Shaping a Nanobody Against EutN

The site on Burkholderiaceae ethanolamine utilization protein EutN posed a mixed chemical problem. Its strands and loops placed acidic side chains among histidines, a methionine and small polar residues, so a binder had to bury surface without stranding charges.

Target sequence: MKHELVIADKICHIGTTKESDMILVSGISDNFIKVTILVHASDNGDKQLYRNTGKVVLYGINQITRLVIEEDIEIQQ

Starting nanobody (VHH): QVQLVESGGGLVQAGGSLTLSCVASGRTSRIYYMGWFRQAPGKEREFVAAISWRFDITNYADSVKGRFTISRDDAKNTVYLQMNSLKPEETAVYYCAASRRPRGPSTIEQYAYWGQGTQVTVSS

Computed backbone of the complex, before any changes:
Amino acid sequence: MKHELVIADKICHIGTTKESDMILVSGISDNFIKVTILVHASDNGDKQLYRNTGKVVLYGINQITRLVIEEDIEIQQ
Amino acid sequence: QVQLVESGGGLVQAGGSLTLSCVASGRTSRIYYMGWFRQAPGKEREFVAAISWRFDITNYADSVKGRFTISRDDAKNTVYLQMNSLKPEETAVYYCAASRRPRGPSTIEQYAYWGQGTQVTVSS
Repeated sequence: MKHELVIADKICHIGTTKESDMILVSGISDNFIKVTILVHASDNGDKQLYRNTGKVVLYGINQITRLVIEEDIEIQQ
Repeated sequence: QVQLVESGGGLVQAGGSLTLSCVASGRTSRIYYMGWFRQAPGKEREFVAAISWRFDITNYADSVKGRFTISRDDAKNTVYLQMNSLKPEETAVYYCAASRRPRGPSTIEQYAYWGQGTQVTVSS
């Protein structure tokens, strides 16, 4: 059984030195994180619904200052 | 769920400096941005500056760039607005605000939590 950080398919708040965004992690390599960009759609009580825009972005691992896994966000289907 | 308390307002002469503080309490882990807005008499509330809660990304209104600096102290759950070279036109009530949205730090509609405001008066 692996005990490593698994962030594939997680909704994250990602930050670089210049910008931040809400993203869904779709792939990870040694040098990059592949994500799709999420945008806020609505609130549902304490949870927030985001829509997947389908815009694919690759972040270089060395660009990322912080990655925060979100637990109170759902993707609108 | 989040309470915001501003302090540091007052009377200052034009060209002077003032530092505002905003202490956040409650469920602060759900805040993405802290911001400052201001409202002069007879005017709409307008954006001044914002800082990301989780990163050190800052945004400023064009009218204050180079003169105002927003910063935070994570240990105190406090955001500061250092205001230098103040102008009489910057007389207003200054409000601290917090947003649970990851985008739009200058957009007032993104901010769900507000303080009561602190008066800043810049005399000529």

All structures and changes in binding were computed, and none was checked by measurement. Residues are numbered sequentially along each chain, without an antibody scheme. Each step edited the baseline, the best binder so far.

Initially, the binder's Tyr32 and Pro102 lay against target His13 and Met22, while Phe55 covered His13 through Gly15, Ser20 and Arg66. Binder Arg30, Arg54 and Arg103 formed salt bridges with target Asp72, Glu70 and Asp21, respectively.

1. When Ile57Phe + Arg103Gly was introduced, the predicted complex was weaker. Ile57, in CDR2, had rested on target Lys18, Glu19 and Ser20, and Arg103, in CDR3, had paired with Asp21. Glycine could not supply that charge, but the variant had no reliable pose in which to check either edit.

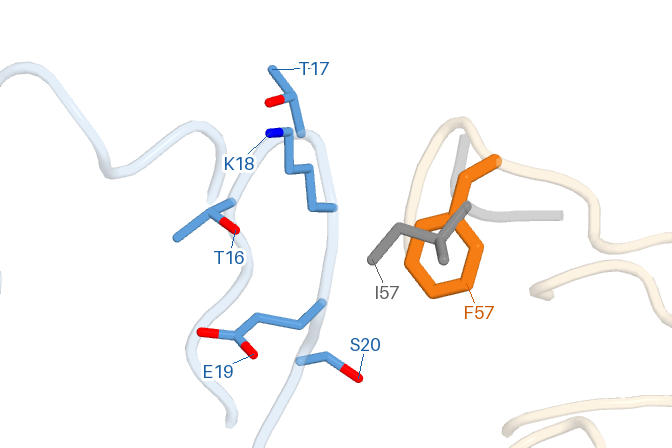
Ile57Phe beside target Thr16 to Ser20, with the old side chain gray, the new one orange and target residues blue. The close-ups each come from a single predicted structure, whose polar contacts are dashed; the text goes by what most predictions agree on, which may be fewer bonds.

2. With Arg100His + Pro102Gln included, the binder was expected to underperform the baseline. Arg100 had only grazed target Asp46 and Gln48, whereas Pro102 had sat against His13 and Met22. The new placement was uncertain, though a polar amide may have suited the methionine poorly.

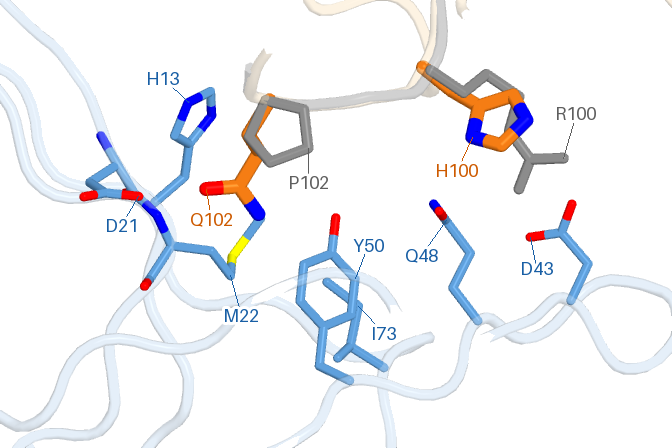
Arg100His + Pro102Gln laid onto the earlier pose, near target His13, Met22 and Gln48.

3. The computed effect of Pro102His + Arg103Leu on binding was a reduction. No dependable pose emerged. Histidine brought polarity to the position facing target Met22, and leucine offered Asp21 no countercharge, so either could have contributed.

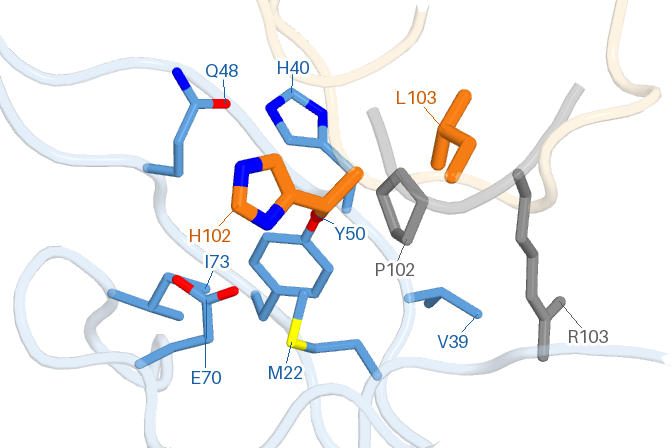
Pro102His + Arg103Leu with target Met22, His40 and Gln48.

4. The Ile57Phe + Pro102Ile change seemed to help predicted binding greatly. Phe57 covered the same target residues as isoleucine had, while Ile102 retained His13 and Met22 and reached Asp21. Elsewhere, binder Arg30 gained a salt bridge to target Asp46 and Arg101 a hydrogen bond to Gln48, although Tyr33 lost its bond to Ser20. Larger nonpolar side chains plausibly filled the interface better, but the credit could not be divided. Both edits entered the baseline.

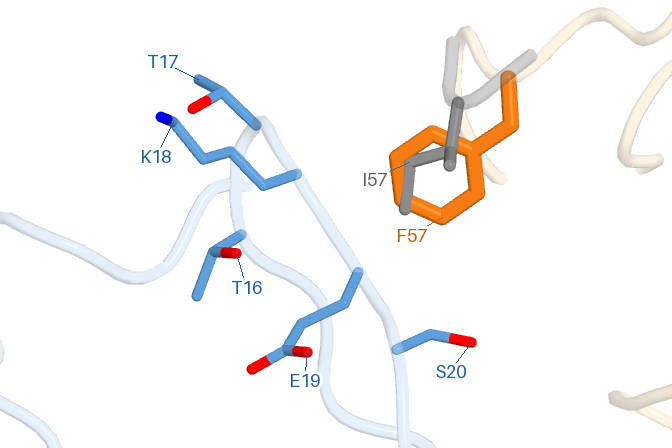
Ile57Phe beside target Thr16 to Ser20.

5. For Arg101Tyr + Ile102Pro, the predicted verdict was a severely impaired binder. Arg101 had hydrogen-bonded to target His40 and Gln48 and paired with Asp43. Tyrosine removed that charge while proline shrank the side chain facing Met22, and the binder could not be placed with confidence.

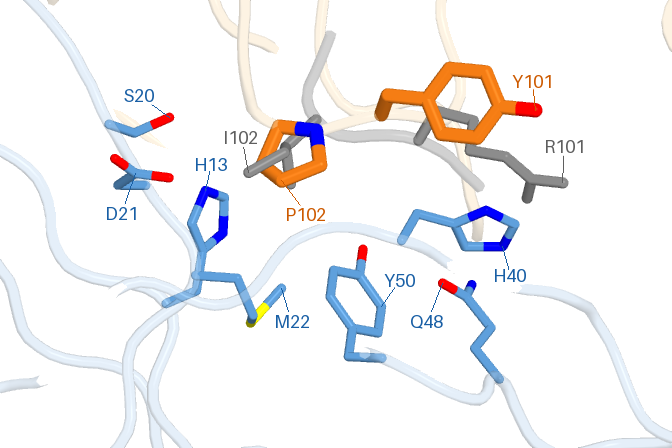
Arg101Tyr + Ile102Pro near target His13, Met22, His40 and Gln48.

6. When Arg101Tyr + Arg103Ser was introduced, the modelled complex was much weaker. Arg103 had engaged both target Asp21 and the backbone of Ser20, a reach that serine lacked. Removing two positive charges near aspartates was a plausible cause, though no trustworthy pose confirmed it.

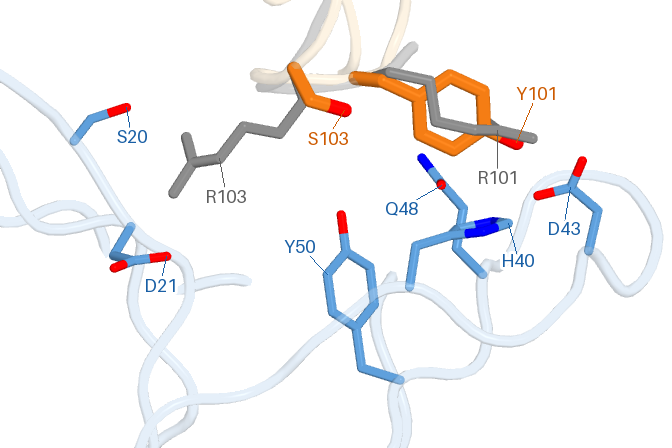
Arg101Tyr + Arg103Ser laid onto the earlier pose, near target Asp21, His40 and Asp43.

7. As long as Arg101His + Ile102Val was included, the binder was predicted to fall far behind the baseline. His101 made no lasting contact, though Val102 kept isoleucine's partners and added a backbone hydrogen bond to target Ser20. Binder Tyr32 lost its packing on Met22 and its bond to Glu70, suggesting that the disturbance spread beyond CDR3.

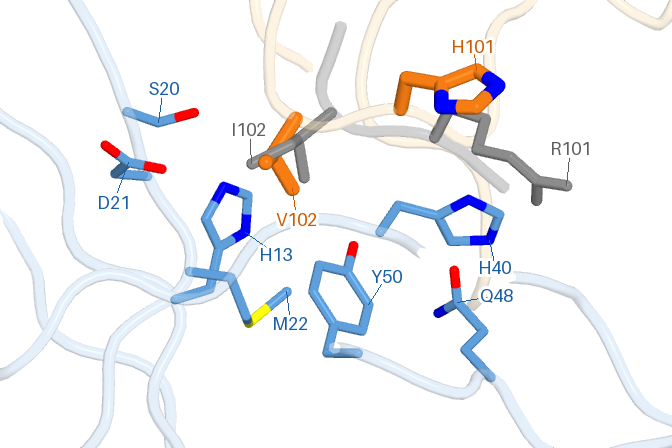
Arg101His + Ile102Val near target Ser20, Met22 and His40.

8. The predicted effect of Phe57His + Arg101Phe was roughly neutral. His57 traded packing on target Ser20 for hydrogen bonds to the backbone of Thr16 and Thr17. Phe101 gave up arginine's polar contacts but still leaned on target His40. The charge at 101 therefore appeared dispensable, unless His57 had compensated for it. The baseline was retained.

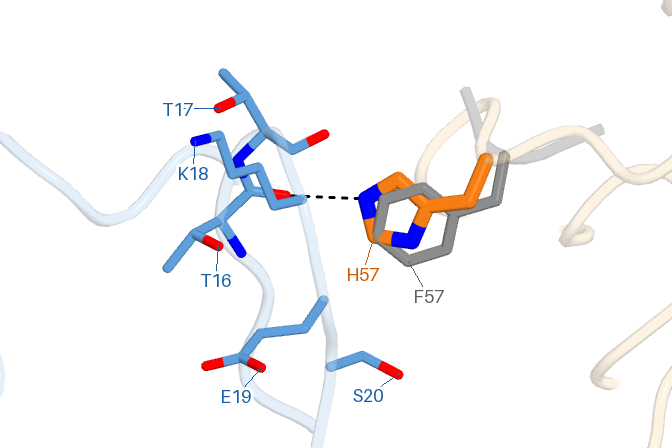
Phe57His beside target Thr16 to Ser20.

9. The Arg27Asn + Arg103Gly change seemed to hurt badly in the prediction, and left the pose unresolved. Arg27, in CDR1, had held no stable contact, so suspicion fell more on losing Arg103's hold on target Ser20 and Asp21.

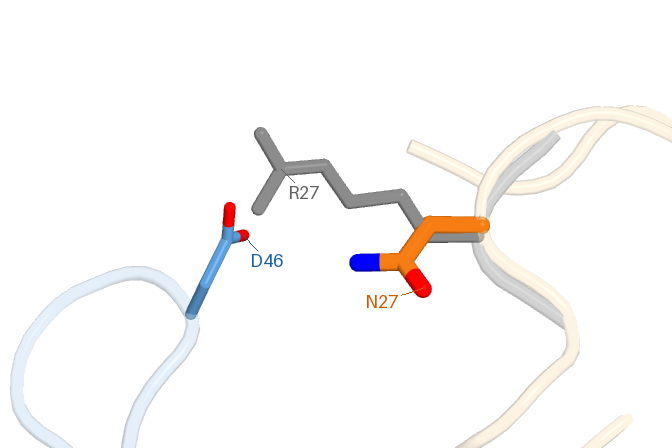
Arg27Asn laid onto the earlier pose, near target Asp46.

10. For Arg27Lys + Phe55Gln, the computed verdict was a greatly impaired binder with no credible pose. Lysine preserved the charge at 27. Glutamine was the harsher edit, replacing a flat CDR2 ring that had covered target His13, Gly15, Ser20 and Arg66 with a flexible polar chain.

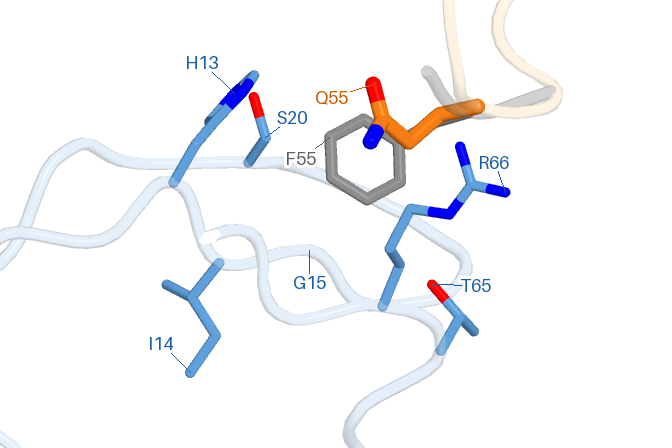
Phe55Gln laid onto the earlier pose, near target His13, Gly15 and Arg66.

11. When Arg30Ser + Phe55His was introduced, the predicted complex was far weaker, and its geometry was uncertain. Serine could not reproduce Arg30's salt bridges to target Asp46 and Asp72. Histidine kept a ring at 55, but one perhaps too small and polar for the surface around target Gly15.

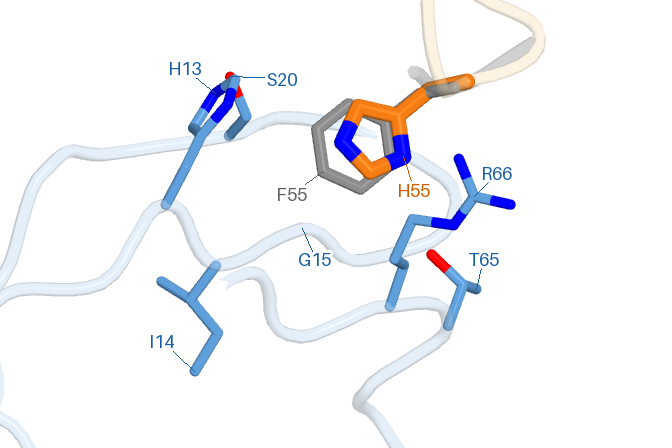
Phe55His laid onto the earlier pose, near target His13, Gly15 and Ser20.

12. With Arg27Lys + Arg103Phe included, the binder was expected to trail the baseline by a wide margin. It found no convincing orientation. Phenylalanine supplied bulk at 103 but could neither pair with target Asp21 nor donate a hydrogen bond to Ser20.

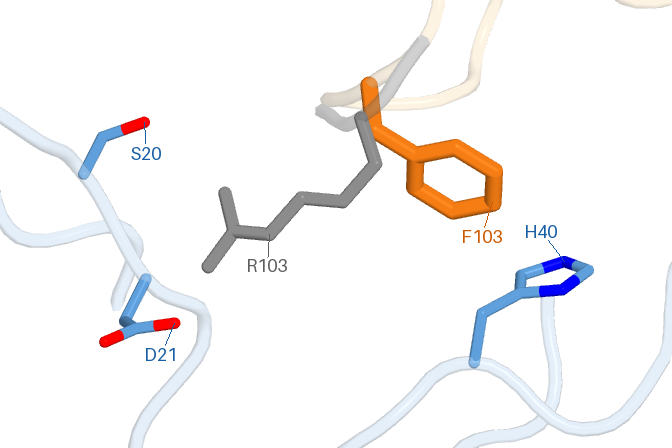
Arg103Phe with target Ser20, Asp21 and His40.

13. The modelled effect of Arg27Tyr + Ile102Pro was a large reduction in binding. Tyr27, like arginine, made no persistent contact. Pro102 touched target Asp21, Met22 and Tyr50 and bonded to Ser20 through the backbone, but no longer reached His13. Binder Arg30 also lost its salt bridge to Asp46. This supported a role for isoleucine at 102, without isolating it.

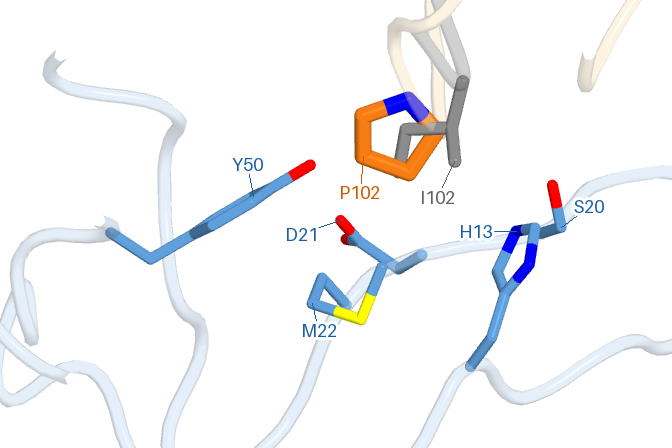
Ile102Pro near target His13, Asp21, Met22 and Tyr50.

14. The Arg103Gly + Ala112Pro change seemed very harmful to predicted binding. Ala112 had not engaged the target, though proline could have strained CDR3. Glycine again removed the partner of target Asp21, and the pose was too uncertain to separate these explanations.

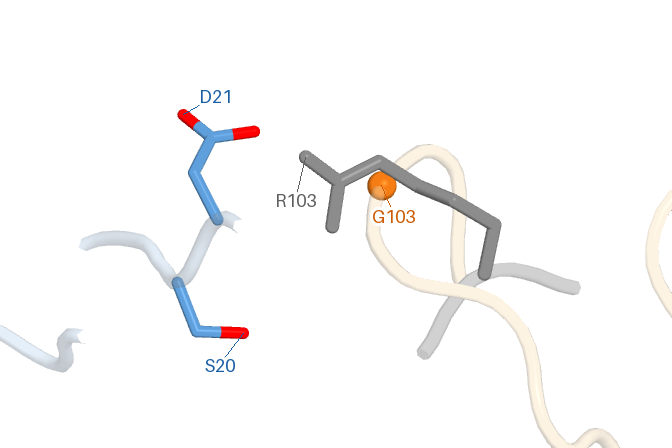
Arg103Gly beside target Ser20 and Asp21.

15. For Ser29Pro + Arg30Asn, the predicted verdict was an improved binder. Pro29 settled against target Asp46, where serine had made no steady contact. Asn30 surrendered the salt bridges to Asp46 and Asp72 and only brushed the surface, while binder Arg101 lost its links to Asp43 and Gln48. The contacts did not readily explain the gain, though proline may have stiffened CDR1 in a useful shape. Both edits joined the baseline.

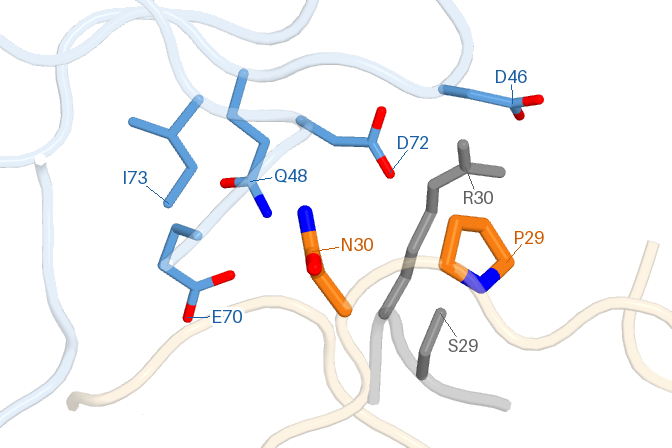
Ser29Pro + Arg30Asn near target Asp46, Gln48 and Asp72.

16. When Asn30Val + Phe55Tyr was introduced, the computed complex was much weaker and had no assured pose. Asn30 had made only glancing contacts, whereas Phe55 had lain across target His13 through Gly15, Ser20 and Arg66. Tyrosine's hydroxyl may have been hard to accommodate there, although valine could also have altered CDR1.

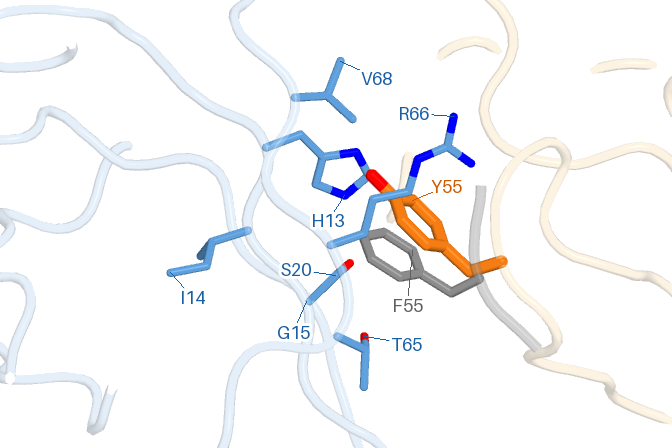
Phe55Tyr laid onto the earlier pose, near target His13, Gly15 and Arg66.

17. With Asn30Arg + Arg103Ser included, the binder was predicted to underperform the baseline. The restored Arg30 merely skimmed target Gln48 and recovered neither salt bridge. Ser103 lost the contacts with Ser20 and Asp21, and binder Phe57 also slipped off Ser20, consistent with Arg103 steadying this edge of the interface.

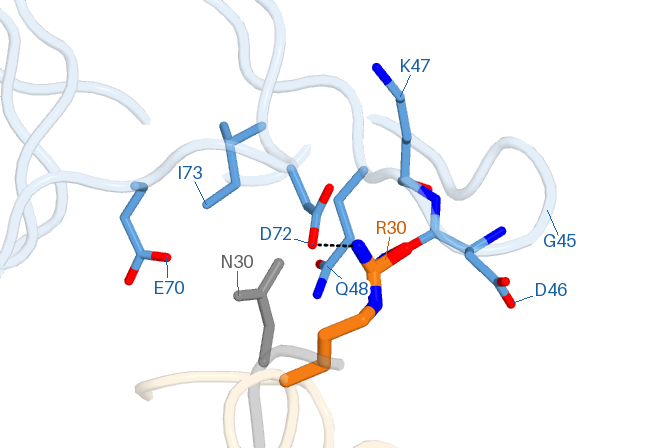
Asn30Arg near target Asp46, Gln48 and Asp72.

18. The predicted effect of Phe57Trp + Arg101Lys was a large reduction in binding. Trp57 kept target Lys18 through Ser20 but lost Thr17, while Lys101 stayed on His40 and gained a salt bridge to Asp43. Tryptophan may have been too bulky for the loop, but these modest contact changes did not account for the size of the loss.

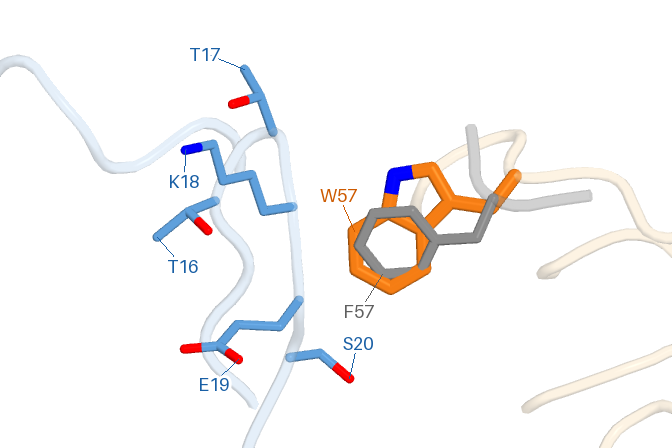
Phe57Trp beside target Thr16 to Ser20.

The best design came from step 15. It carried Ser29Pro + Arg30Asn + Ile57Phe + Pro102Ile and was predicted, with a confidently modelled interface, to bind far better than the starting nanobody.

Final sequence: QVQLVESGGGLVQAGGSLTLSCVASGRTPNIYYMGWFRQAPGKEREFVAAISWRFDFTNYADSVKGRFTISRDDAKNTVYLQMNSLKPEETAVYYCAASRRIRGPSTIEQYAYWGQGTQVTVSS

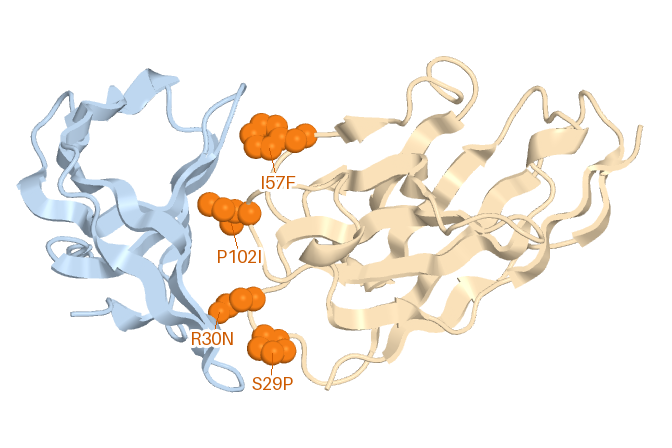
The whole final complex, with the target pale blue, the binder pale orange and side chains that differ from the start as orange spheres.

Since the edits came in pairs, preferences at single positions remained inferences. The predictions favored a nonpolar center around target His13, with binder Phe55 over Gly15 and Ile102 and Tyr32 against Met22. They favored a medium-sized ring at binder position 57 along target Thr17 to Ser20, a side chain at 101 able to pack on His40, and Pro29 with Asn30 near Asp46.

Around this center, they favored arginine at 103 to engage target Asp21 and Ser20. Binder Arg54, never edited, held target His13, Arg66 and Glu70, while Arg27 and Arg100 met Asp46 in the final model. Every variant that replaced Arg103 or Phe55 was predicted to bind less well, as were those with proline, valine or polar residues newly placed at 102, or tryptophan at 57. The predictions argued for avoiding those edits and against adding salt bridges for their own sake, since the design improved while giving up those at positions 30 and 101.